# Side-chain substitutions in a minibinder against a RibD family protein

The target is a RibD family protein from Methanomicrobiales.

Target sequence: MDNRRERPYVICYLAVSLDGRLDGFEPDLERYYGIAARFEADAILAGSETAIAAIERYGGVENTYDDGPVPELAPPDDPRPFLAVVDGRGRVRRWSVFQQAPYWGRWVALIGEGVPRAHRDYLSARNVDILECGSDRVDLDLALRRLAEVYGVRRVRVDSGGRLNGALLRAGLVDEVHLLVCPWLSGGSSPRSAFVADDLAPDALGTKLERMAVEQFEDGAVLLSYRAAR

Starting binder sequence: KKKRLKKILLFIAFFQLLQIFRKVRRNPSLGPADRRKRLKKYIKLYVKALSKVVSREEIRDDIKKRAKKSKDPPAQIVLKVFEEVIKE

Computed backbone of the complex, before any changes:
């Protein structure tokens, strides 16, 4: 018998330039975070590249194992979201950076079965929960269902770059897309868009969405909100 | 650069506390006094963490500015409790 719980609702939210780029502009940060709070997520989902960048750029430390103070886990009724990191190969090695922030009380590594024992021991020693979800690459559908089953996660906000968004898109796991379109043109040829995935086959069509809302702001920014069809 | 980081941290803190308040308000097991006590707990946690990077004076000034501008009732409640915590 299949007793799987329904997977969490997945919300992708990003600020973009008018030409759809993730960088090369200055968003209104108060607006950005004010809108983010509207989604009331039970978990924040991030990719390993985003997590490592946070460790190095904002934490100001190398992504290497550490043995500093280990936090106690928050109780199950803590209203703060989980921080869940997709890290199939066990590349995120300095979870203390996230554990020092007040934003989270519980941390989950979504890993592949091939992650070395030493890395698993590190995660356990730091009170980072481990969910094994596939081989080398995390099976995102499985990972989301495990978050629901094990922790009761019902709503996920993706806080990552275009690659995780692209993987979710191709797996059919995106329920809502919100783009804060900022009145800037960034340009560029690199793949720095909201959804980075392999090109569609010739004659294939992308995923069609239904408009939820359009919200205009005085400085020229526009919030575009869409949901998956049906 | 350090000034921009402080602004980002203050924005994140405020809006996450607002989200916490909304979740706590929806909890049917909590009465109004319990909701305020819970909100105060998380505000204290945020102030402690922010104080490592942003002075208490800077936090207080930011809260005062937001309180003058806000017309959103949940935000006003969060900001009032924030002011009480920062005075202590």
């Amino acid at each position: 018998m299949d007793n799987r719980r329904e997977r969490p609702y997945v919300i992708c939210y990003l600020a973009v330039s008018l030409d759809g780029r993730l960088d090369g502009f200055e968003p209104d940060l108060e607006r950005y975070y004010g809108i983010a709070a509207r989604f009331e997520a039970d978990a924040i989902l991030a990719g390993s590249e985003t997590a490592i960048a946070a460790i190095e750029r904002y934490g100001g430390v190398e992504n290497t194992y550490d043995d500093g103070p280990v936090p106690e886990l928050a109780p199950p009724d803590d209203p703060r979201p989980f921080l869940a990191v997709v890290d199939g190969r066990g590349r995120v090695r300095r979870w203390s950076v996230f554990q020092q922030a007040p934003y989270w009380g519980r941390w989950v590594a979504l890993i592949g079965e091939g992650v070395p024992r030493a890395h698993r021991d590190y995660l356990s020693a730091r009170n980072v929960d481990i969910l094994e979800c596939g081989s080398d690459r995390v099976d995102l559908d499985l990972a989301l269902r495990r978050l629901a089953e094990v922790y009761g996660v019902r709503r996920v906000r993706v806080d990552s770059g275009g690659r995780l968004n692209g993987a979710l898109l191709r797996a059919g796991l995106v329920d809502e897309v919100h783009l804060l379109v900022c009145p800037w043109l960034s340009g560029g040829s690199s793949p720095r868009s909201a959804f980075v995935a392999d090109d569609l086959a010739p004659d294939a069509l992308g995923t069609k969405l239904e408009r939820m809302a359009v919200e205009q702001f005085e400085d020229g920014a526009v919030l575009l909100s869409y949901r998956a069809a049906r | 650069k350090k000034k921009r980081l402080k602004k980002i941290l203050l924005f994140i803190a405020f809006f996450q506390l607002l989200q916490i308040f909304r979740k706590v308000r929806r909890n049917p097991s909590l009465g109004p006094a319990d909701r305020r006590k819970r909100l105060k707990k998380y505000i204290k946690l945020y102030v402690k963490a922010l104080s490592k990077v942003v002075s208490r004076e800077e936090i207080r000034d930011d809260i005062k500015k937001r309180a003058k501008k806000s017309k959103d009732p949940p935000a006003q409640i969060v900001l009032k409790v924030f002011e009480e915590v920062i005075k202590e």

All structures and binding effects described here are computed, and none is measured experimentally.

## Round 1: binder positions 9 and 16

Leu9Trp/Gln16Met is predicted to destabilize the complex relative to the starting design. Both sites lie on binder helix 1. Trp9 reaches target Pro102 and hydrogen-bonds through its backbone to Tyr103, while Met16 leaves Tyr103 for Pro81. Binder Ile20 and Tyr42 lose contact with target Arg80, and binder Lys23 stops packing against Pro79, losses that may outweigh the gains.

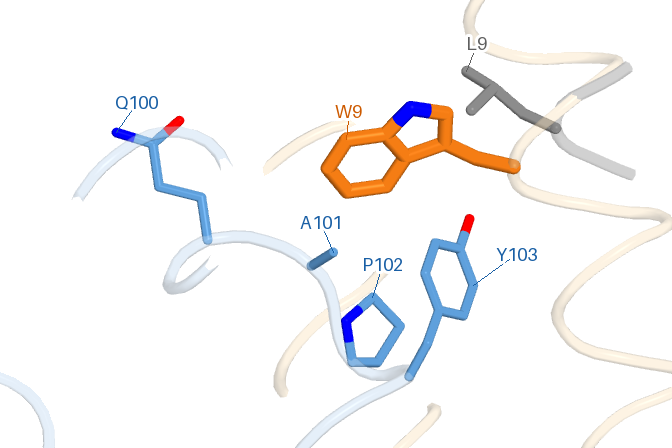
Leu9Trp beside target Pro102 and Tyr103, with the old side chain in gray, the new one in orange and target residues in blue. Each close-up shows one of several predicted models, with close polar atoms joined by dashes; the text counts only contacts that most of the models share.

## Round 2: binder positions 16, 20 and 42

Predicted binding is far weaker with Gln16Glu/Ile20Tyr/Tyr42Arg, and no reliable complex emerges. In the starting design, Ile20 and Tyr42 (helix 2) cover target Pro79 and Arg80, and Tyr42 hydrogen-bonds to Asp78. A bulkier residue at 20 or a positive charge near target Arg80 could disrupt this arrangement, as could a charge at 16 against target Tyr103.

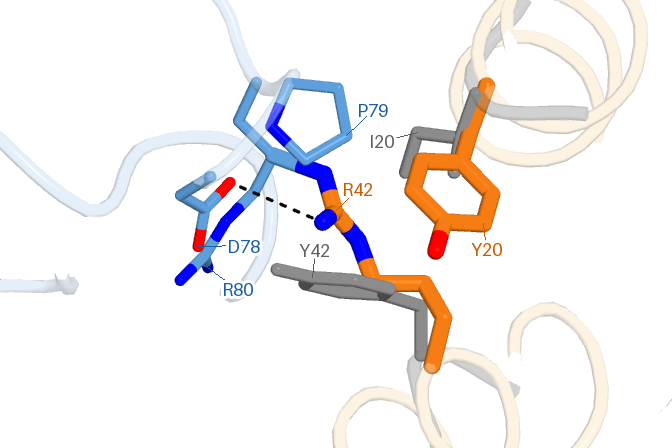
Tyr42Arg and Ile20Tyr with target Asp78, Pro79 and Arg80.

## Round 3: binder positions 42, 46 and 66

Tyr42Phe/Tyr46Leu/Arg66His scores far below the starting design, which stays in place. The variant has no dependable docked structure. It removes the hydroxyl available to target Asp78, the ring lying against target Pro102 and Tyr103, and the helix 3 arginine paired with target Glu30. Any of these could matter.

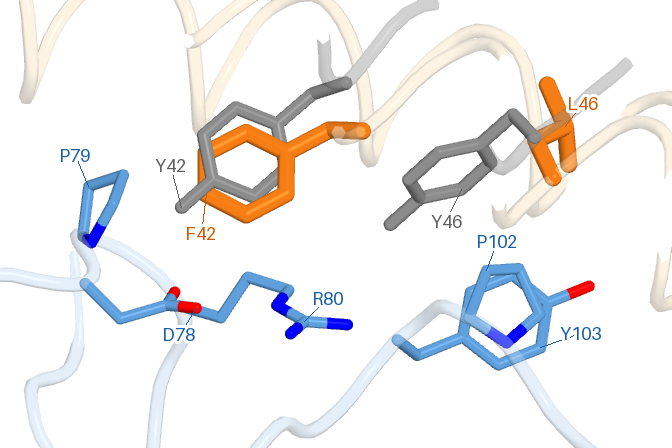
Tyr42Phe and Tyr46Leu with target Asp78 to Arg80, Pro102 and Tyr103.

## Round 4: binder positions 15 and 46

Phe15Asn/Tyr46Phe is predicted to stabilize the complex and becomes the working design. Phe15 lay across target Glu30, Tyr33 and Gly34, whereas the smaller Asn15 touches Ala37. Binder Phe11 gains contact with Gly34, and binder Gln19 hydrogen-bonds to the Ala37 backbone, suggesting a closer fit to this target helix. Phe46 still meets target Pro102 and Tyr103, so the hydroxyl appears dispensable.

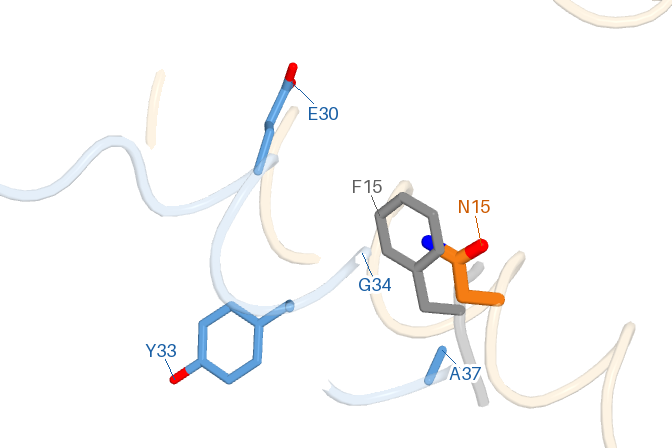
Phe15Asn beside target Glu30, Tyr33, Gly34 and Ala37.

## Round 5: binder positions 11, 16 and 45

Phe11Ile/Gln16Ile/Leu45Ile scores above the working design and replaces it. Ile11 keeps target Glu30 and Tyr33 and trades Gly34 for Leu29. Ile16 offers target Tyr103 a nonpolar surface in place of an amide, while position 45 remains marginal. The backbone of binder Leu9 also gains a hydrogen bond to Tyr103. Better hydrophobic matching is a plausible explanation, although no substitution is isolated.

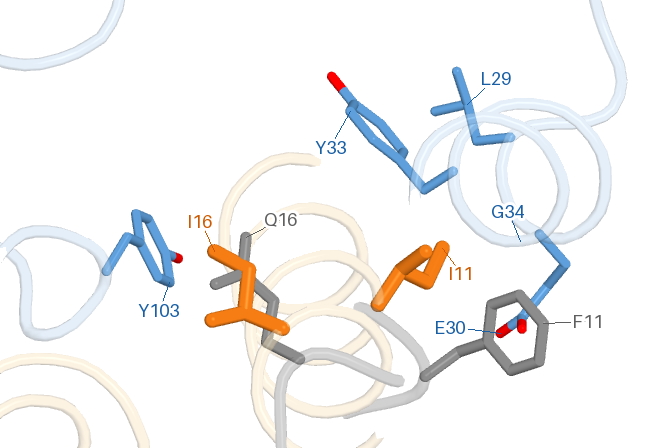
Phe11Ile and Gln16Ile with target Leu29, Glu30, Tyr33, Gly34 and Tyr103.

## Round 6: binder positions 11, 46 and 49

Ile11Phe/Phe46Ser/Ala49Met is predicted to be strongly deleterious, and its placement on the target is uncertain. Earlier designs accommodated Phe11, so suspicion falls more on helix 2. Serine is too small to replace the ring against target Pro102 and Tyr103, and methionine may crowd the spot where Ala49 meets Pro102.

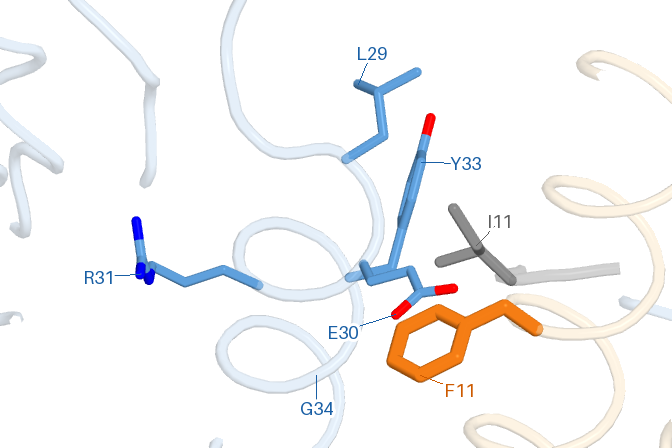
Ile11Phe with target Leu29, Glu30, Tyr33 and Gly34.

## Round 7: binder positions 19, 42 and 46

Gln19Phe/Tyr42Ser/Phe46Trp is expected to hurt binding severely, and again no trustworthy complex is obtained. Phenylalanine cannot reproduce the side-chain hydrogen bonding of Gln19, which engages the target Ala41 backbone. Ser42 gives up the ring covering target Asp78 to Arg80, and Trp46 may be too large for its site.

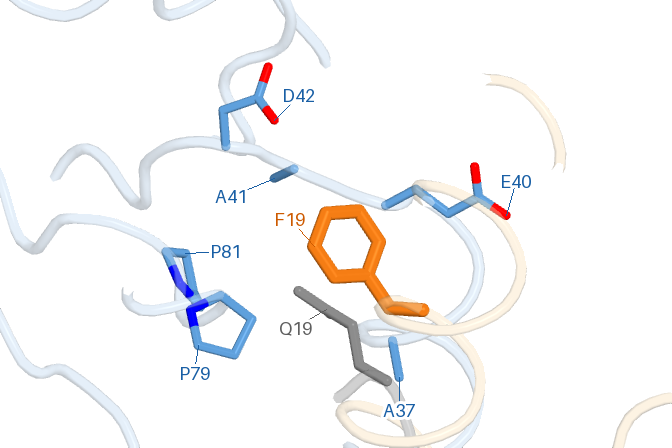
Gln19Phe near target Ala37, Glu40, Ala41 and Asp42.

## Round 8: binder positions 46 and 49

With Phe46Ile/Ala49Lys, predicted binding is weaker. Ile46 keeps target Pro102 but loses Tyr103. Lys49 hydrogen-bonds to the target Gln99 backbone, yet brings its positive charge close to target Arg80. Lost aromatic packing and charge repulsion may both contribute.

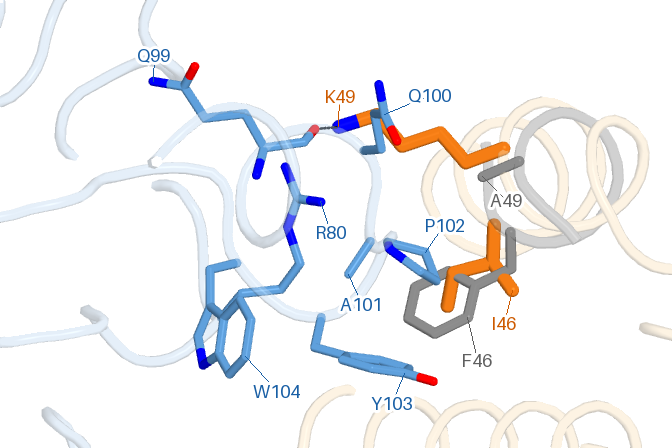
Ala49Lys and Phe46Ile with target Arg80, Gln99, Pro102 and Tyr103.

## Round 9: binder positions 9 and 19

Leu9Pro/Gln19Asn is predicted to be neutral and is not retained. Proline, which has no backbone NH and generally strains helices, loses the hydrogen bond to target Tyr103. The shorter Asn19 moves from target Glu40 and Ala41 to Ala37, hydrogen-bonding to its backbone. The two effects may cancel, or both may be small.

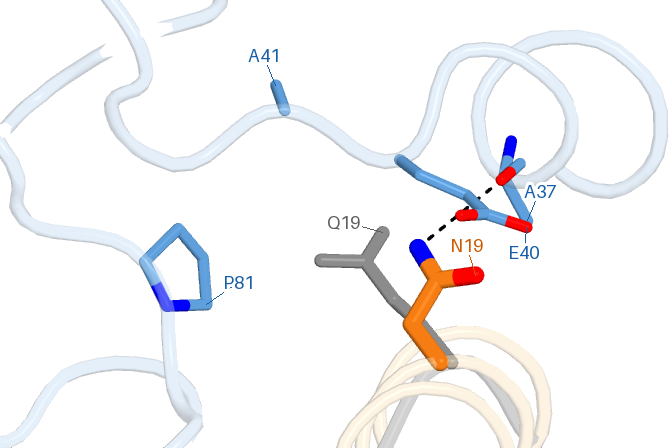
Gln19Asn with target Ala37, Glu40 and Ala41.

## Round 10: binder positions 16, 26 and 49

Ile16Leu/Arg26Tyr/Ala49Arg is predicted to destabilize the complex greatly. Leu16 preserves the contact with target Tyr103, but Tyr26 gives up the salt bridge to target Glu40 with nothing in return. Arg49 hydrogen-bonds to the target Ala101 backbone while sitting near Arg80, much as Lys49 did. The electrostatic changes are the likelier causes.

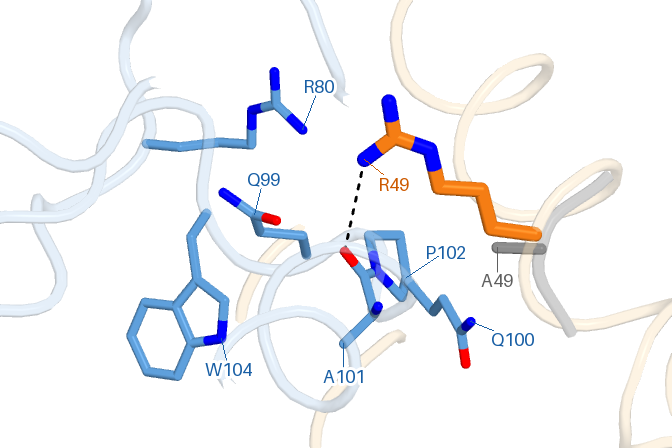
Ala49Arg near target Arg80, Ala101 and Pro102.

## Round 11: binder positions 19, 20 and 24

Gln19Asn/Ile20Val/Val24Ile is expected to help and is carried forward. Asn19 again switches its hydrogen bond from the target Ala41 backbone to that of Ala37, this time keeping contact with Glu40. Val20 retains target Pro79 but not Arg80, and position 24 still only grazes Pro79. Shorter side chains at 19 and 20 may seat helix 1 better, although Asn19 brought no net gain alongside Pro9.

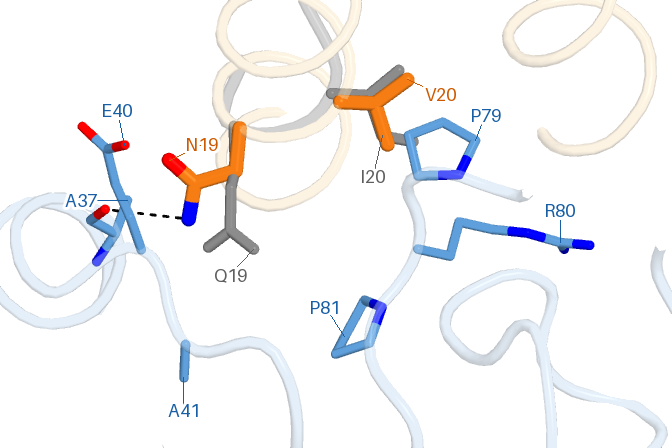
Gln19Asn and Ile20Val with target Ala37, Glu40, Ala41, Pro79 and Arg80.

## Round 12: binder positions 45, 46 and 66

Ile45Tyr/Phe46Ile/Arg66Lys scores well below the working design. Tyr45 gains packing against target Arg80, but Ile46 again fails to reach Tyr103. Lys66 keeps the positive charge without keeping the salt bridge to target Glu30, perhaps because it lacks arginine's reach. Binder Tyr42 also loses its hydrogen bond to target Asp78.

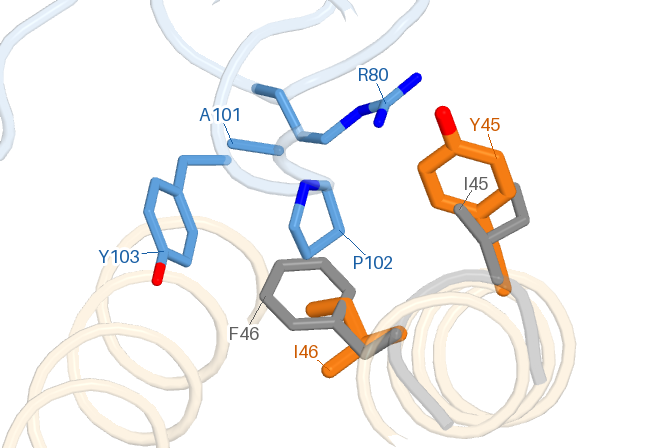
Phe46Ile and Ile45Tyr with target Arg80, Pro102 and Tyr103.

## Round 13: binder positions 4, 13 and 66

Predicted binding is much weaker for Arg4His/Ala13Tyr/Arg66Leu. Position 4 loses only a glancing contact with target Leu29, and Tyr13 adds packing against Pro102 and Tyr103. However, Leu66 cannot pair with target Glu30, and binder Ile11 loses contact with Leu29. The missing salt bridge may be responsible, or the new ring may displace helix 1.

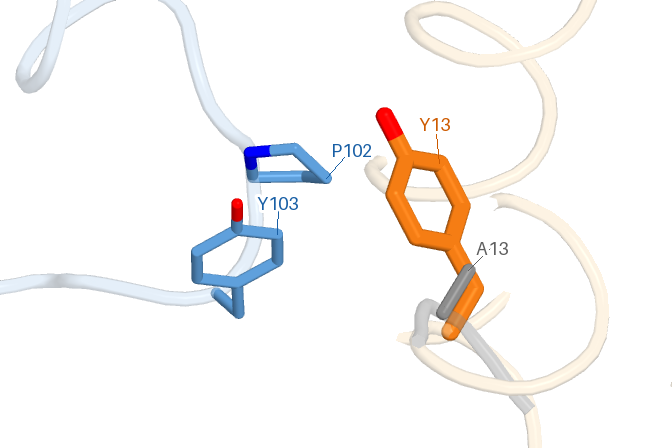
Ala13Tyr beside target Pro102 and Tyr103.

## Round 14: binder positions 9, 20 and 66

Leu9Lys/Val20Glu/Arg66Tyr is expected to hurt substantially. Lys9 lies against target Tyr103 without the former backbone hydrogen bond, and Glu20 sets a charge against nonpolar target Pro79. Tyr66 touches target Glu30 but cannot form a salt bridge. The new residues all make contact, so poorer chemical matching probably accounts for the loss.

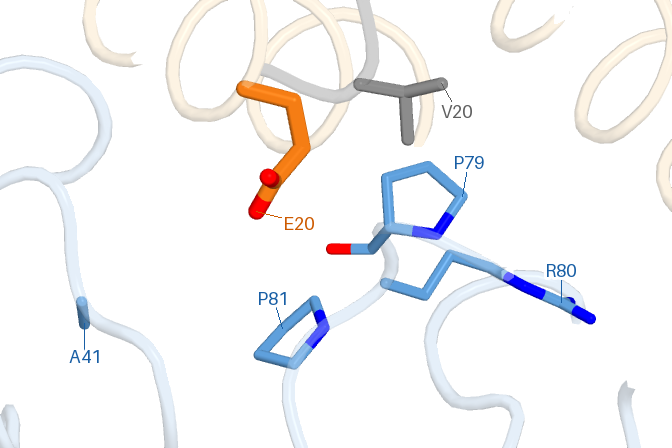
Val20Glu near target Ala41, Pro79 and Arg80.

## Round 15: binder positions 13, 38 and 46

Ala13Ser/Arg38Ala/Phe46Gln is predicted to be deleterious. Ser13, like alanine, only brushes target Tyr103. Ala38, on helix 2, loses the salt bridge and backbone hydrogen bond to target Asp77. Gln46 hydrogen-bonds to the target Pro102 backbone but leaves Tyr103, consistent with a preference for a phenyl ring here.

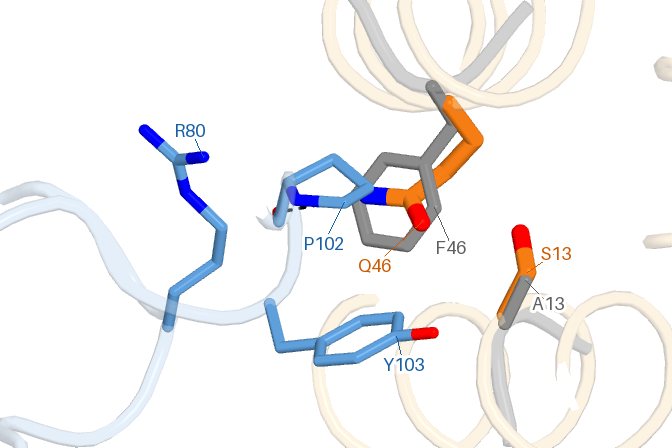
Phe46Gln and Ala13Ser with target Arg80, Pro102 and Tyr103.

## Round 16: binder positions 13, 41 and 43

Ala13Ser/Lys41Tyr/Ile43Val is predicted to be beneficial and becomes the working design. Ser13 remains at the edge of target Tyr103, and binder positions 41 and 43 make no consistent target contact before or after. A few contacts elsewhere are lost, including the hydrogen bond from binder Leu9 to Tyr103. The contacts do not explain the gain.

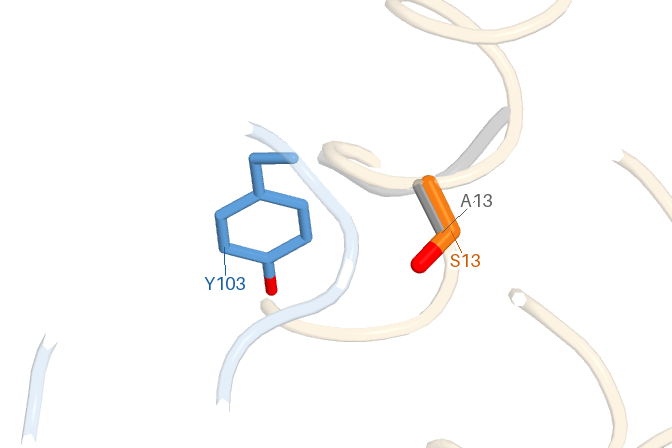
Ala13Ser beside target Tyr103.

## Round 17: binder positions 15, 16 and 38

Asn15Phe/Ile16Ser/Arg38Ala scores about level with the working design and is not adopted. Phe15 spreads over target Glu30, Tyr33, Gly34 and Ala37, while Ser16 nearly loses Tyr103 and Ala38 loses Asp77. Added packing may offset these losses. The result cautions against crediting round 4 to Asn15 alone or blaming round 15 on Ala38 alone.

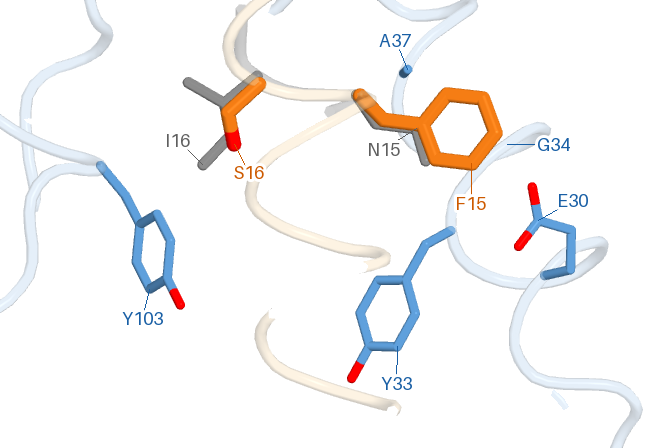
Asn15Phe and Ile16Ser with target Glu30, Tyr33, Gly34, Ala37 and Tyr103.

## The final design and the target's preferences

The best design is that of round 16, which also carries the substitutions from rounds 4, 5 and 11. Its predicted binding is far stronger than that of the starting design, and its interface is modelled with confidence.

Final binder sequence: KKKRLKKILLIISFNILLNVFRKIRRNPSLGPADRRKRLKYYVKIFVKALSKVVSREEIRDDIKKRAKKSKDPPAQIVLKVFEEVIKE

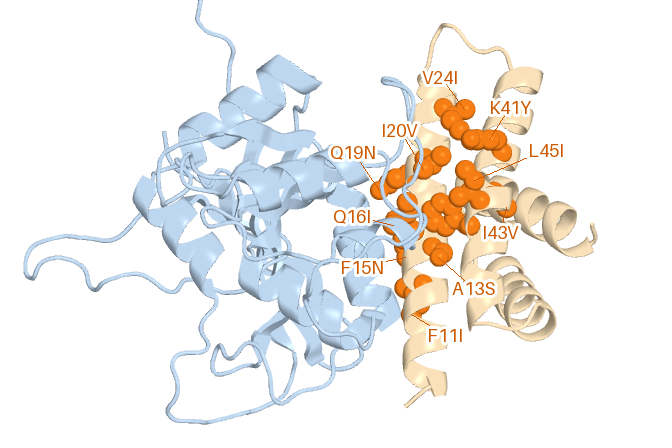
The final complex, with the target in pale blue, the binder in pale orange and side chains that differ from the start as orange spheres.

On helix 1, the predictions favor aliphatic side chains: binder Ile8, Ile11, Ile12 and Ile16 across target Leu29, Tyr33 and Tyr103, and Val20 against target Pro79 and Arg80. Binder Asn19 supplies a short hydrogen-bonding side chain for the target Ala37 backbone, while position 15 appears to accept either asparagine or phenylalanine.

On helix 2, they favor tyrosine at 42, which covers target Asp78 to Arg80 and hydrogen-bonds to Asp78. Position 46 suits phenylalanine or tyrosine against target Pro102 and Tyr103, with a small alanine at 49 beside Pro102.

Positive binder residues meet the target's acids: Lys23 with Asp42, Arg26 with Glu40, Arg38 with Asp77, and Arg66 with Glu30. Every variant lacking Arg66 is predicted to bind far more weakly, whereas Arg38 seems more expendable.

The predictions disfavor replacing binder Tyr42 or Arg66, non-aromatic residues at 46, glutamate at 20, and long side chains at 49, where positive ones approach target Arg80. Because the substitutions are always tested in groups, each of these preferences remains an inference.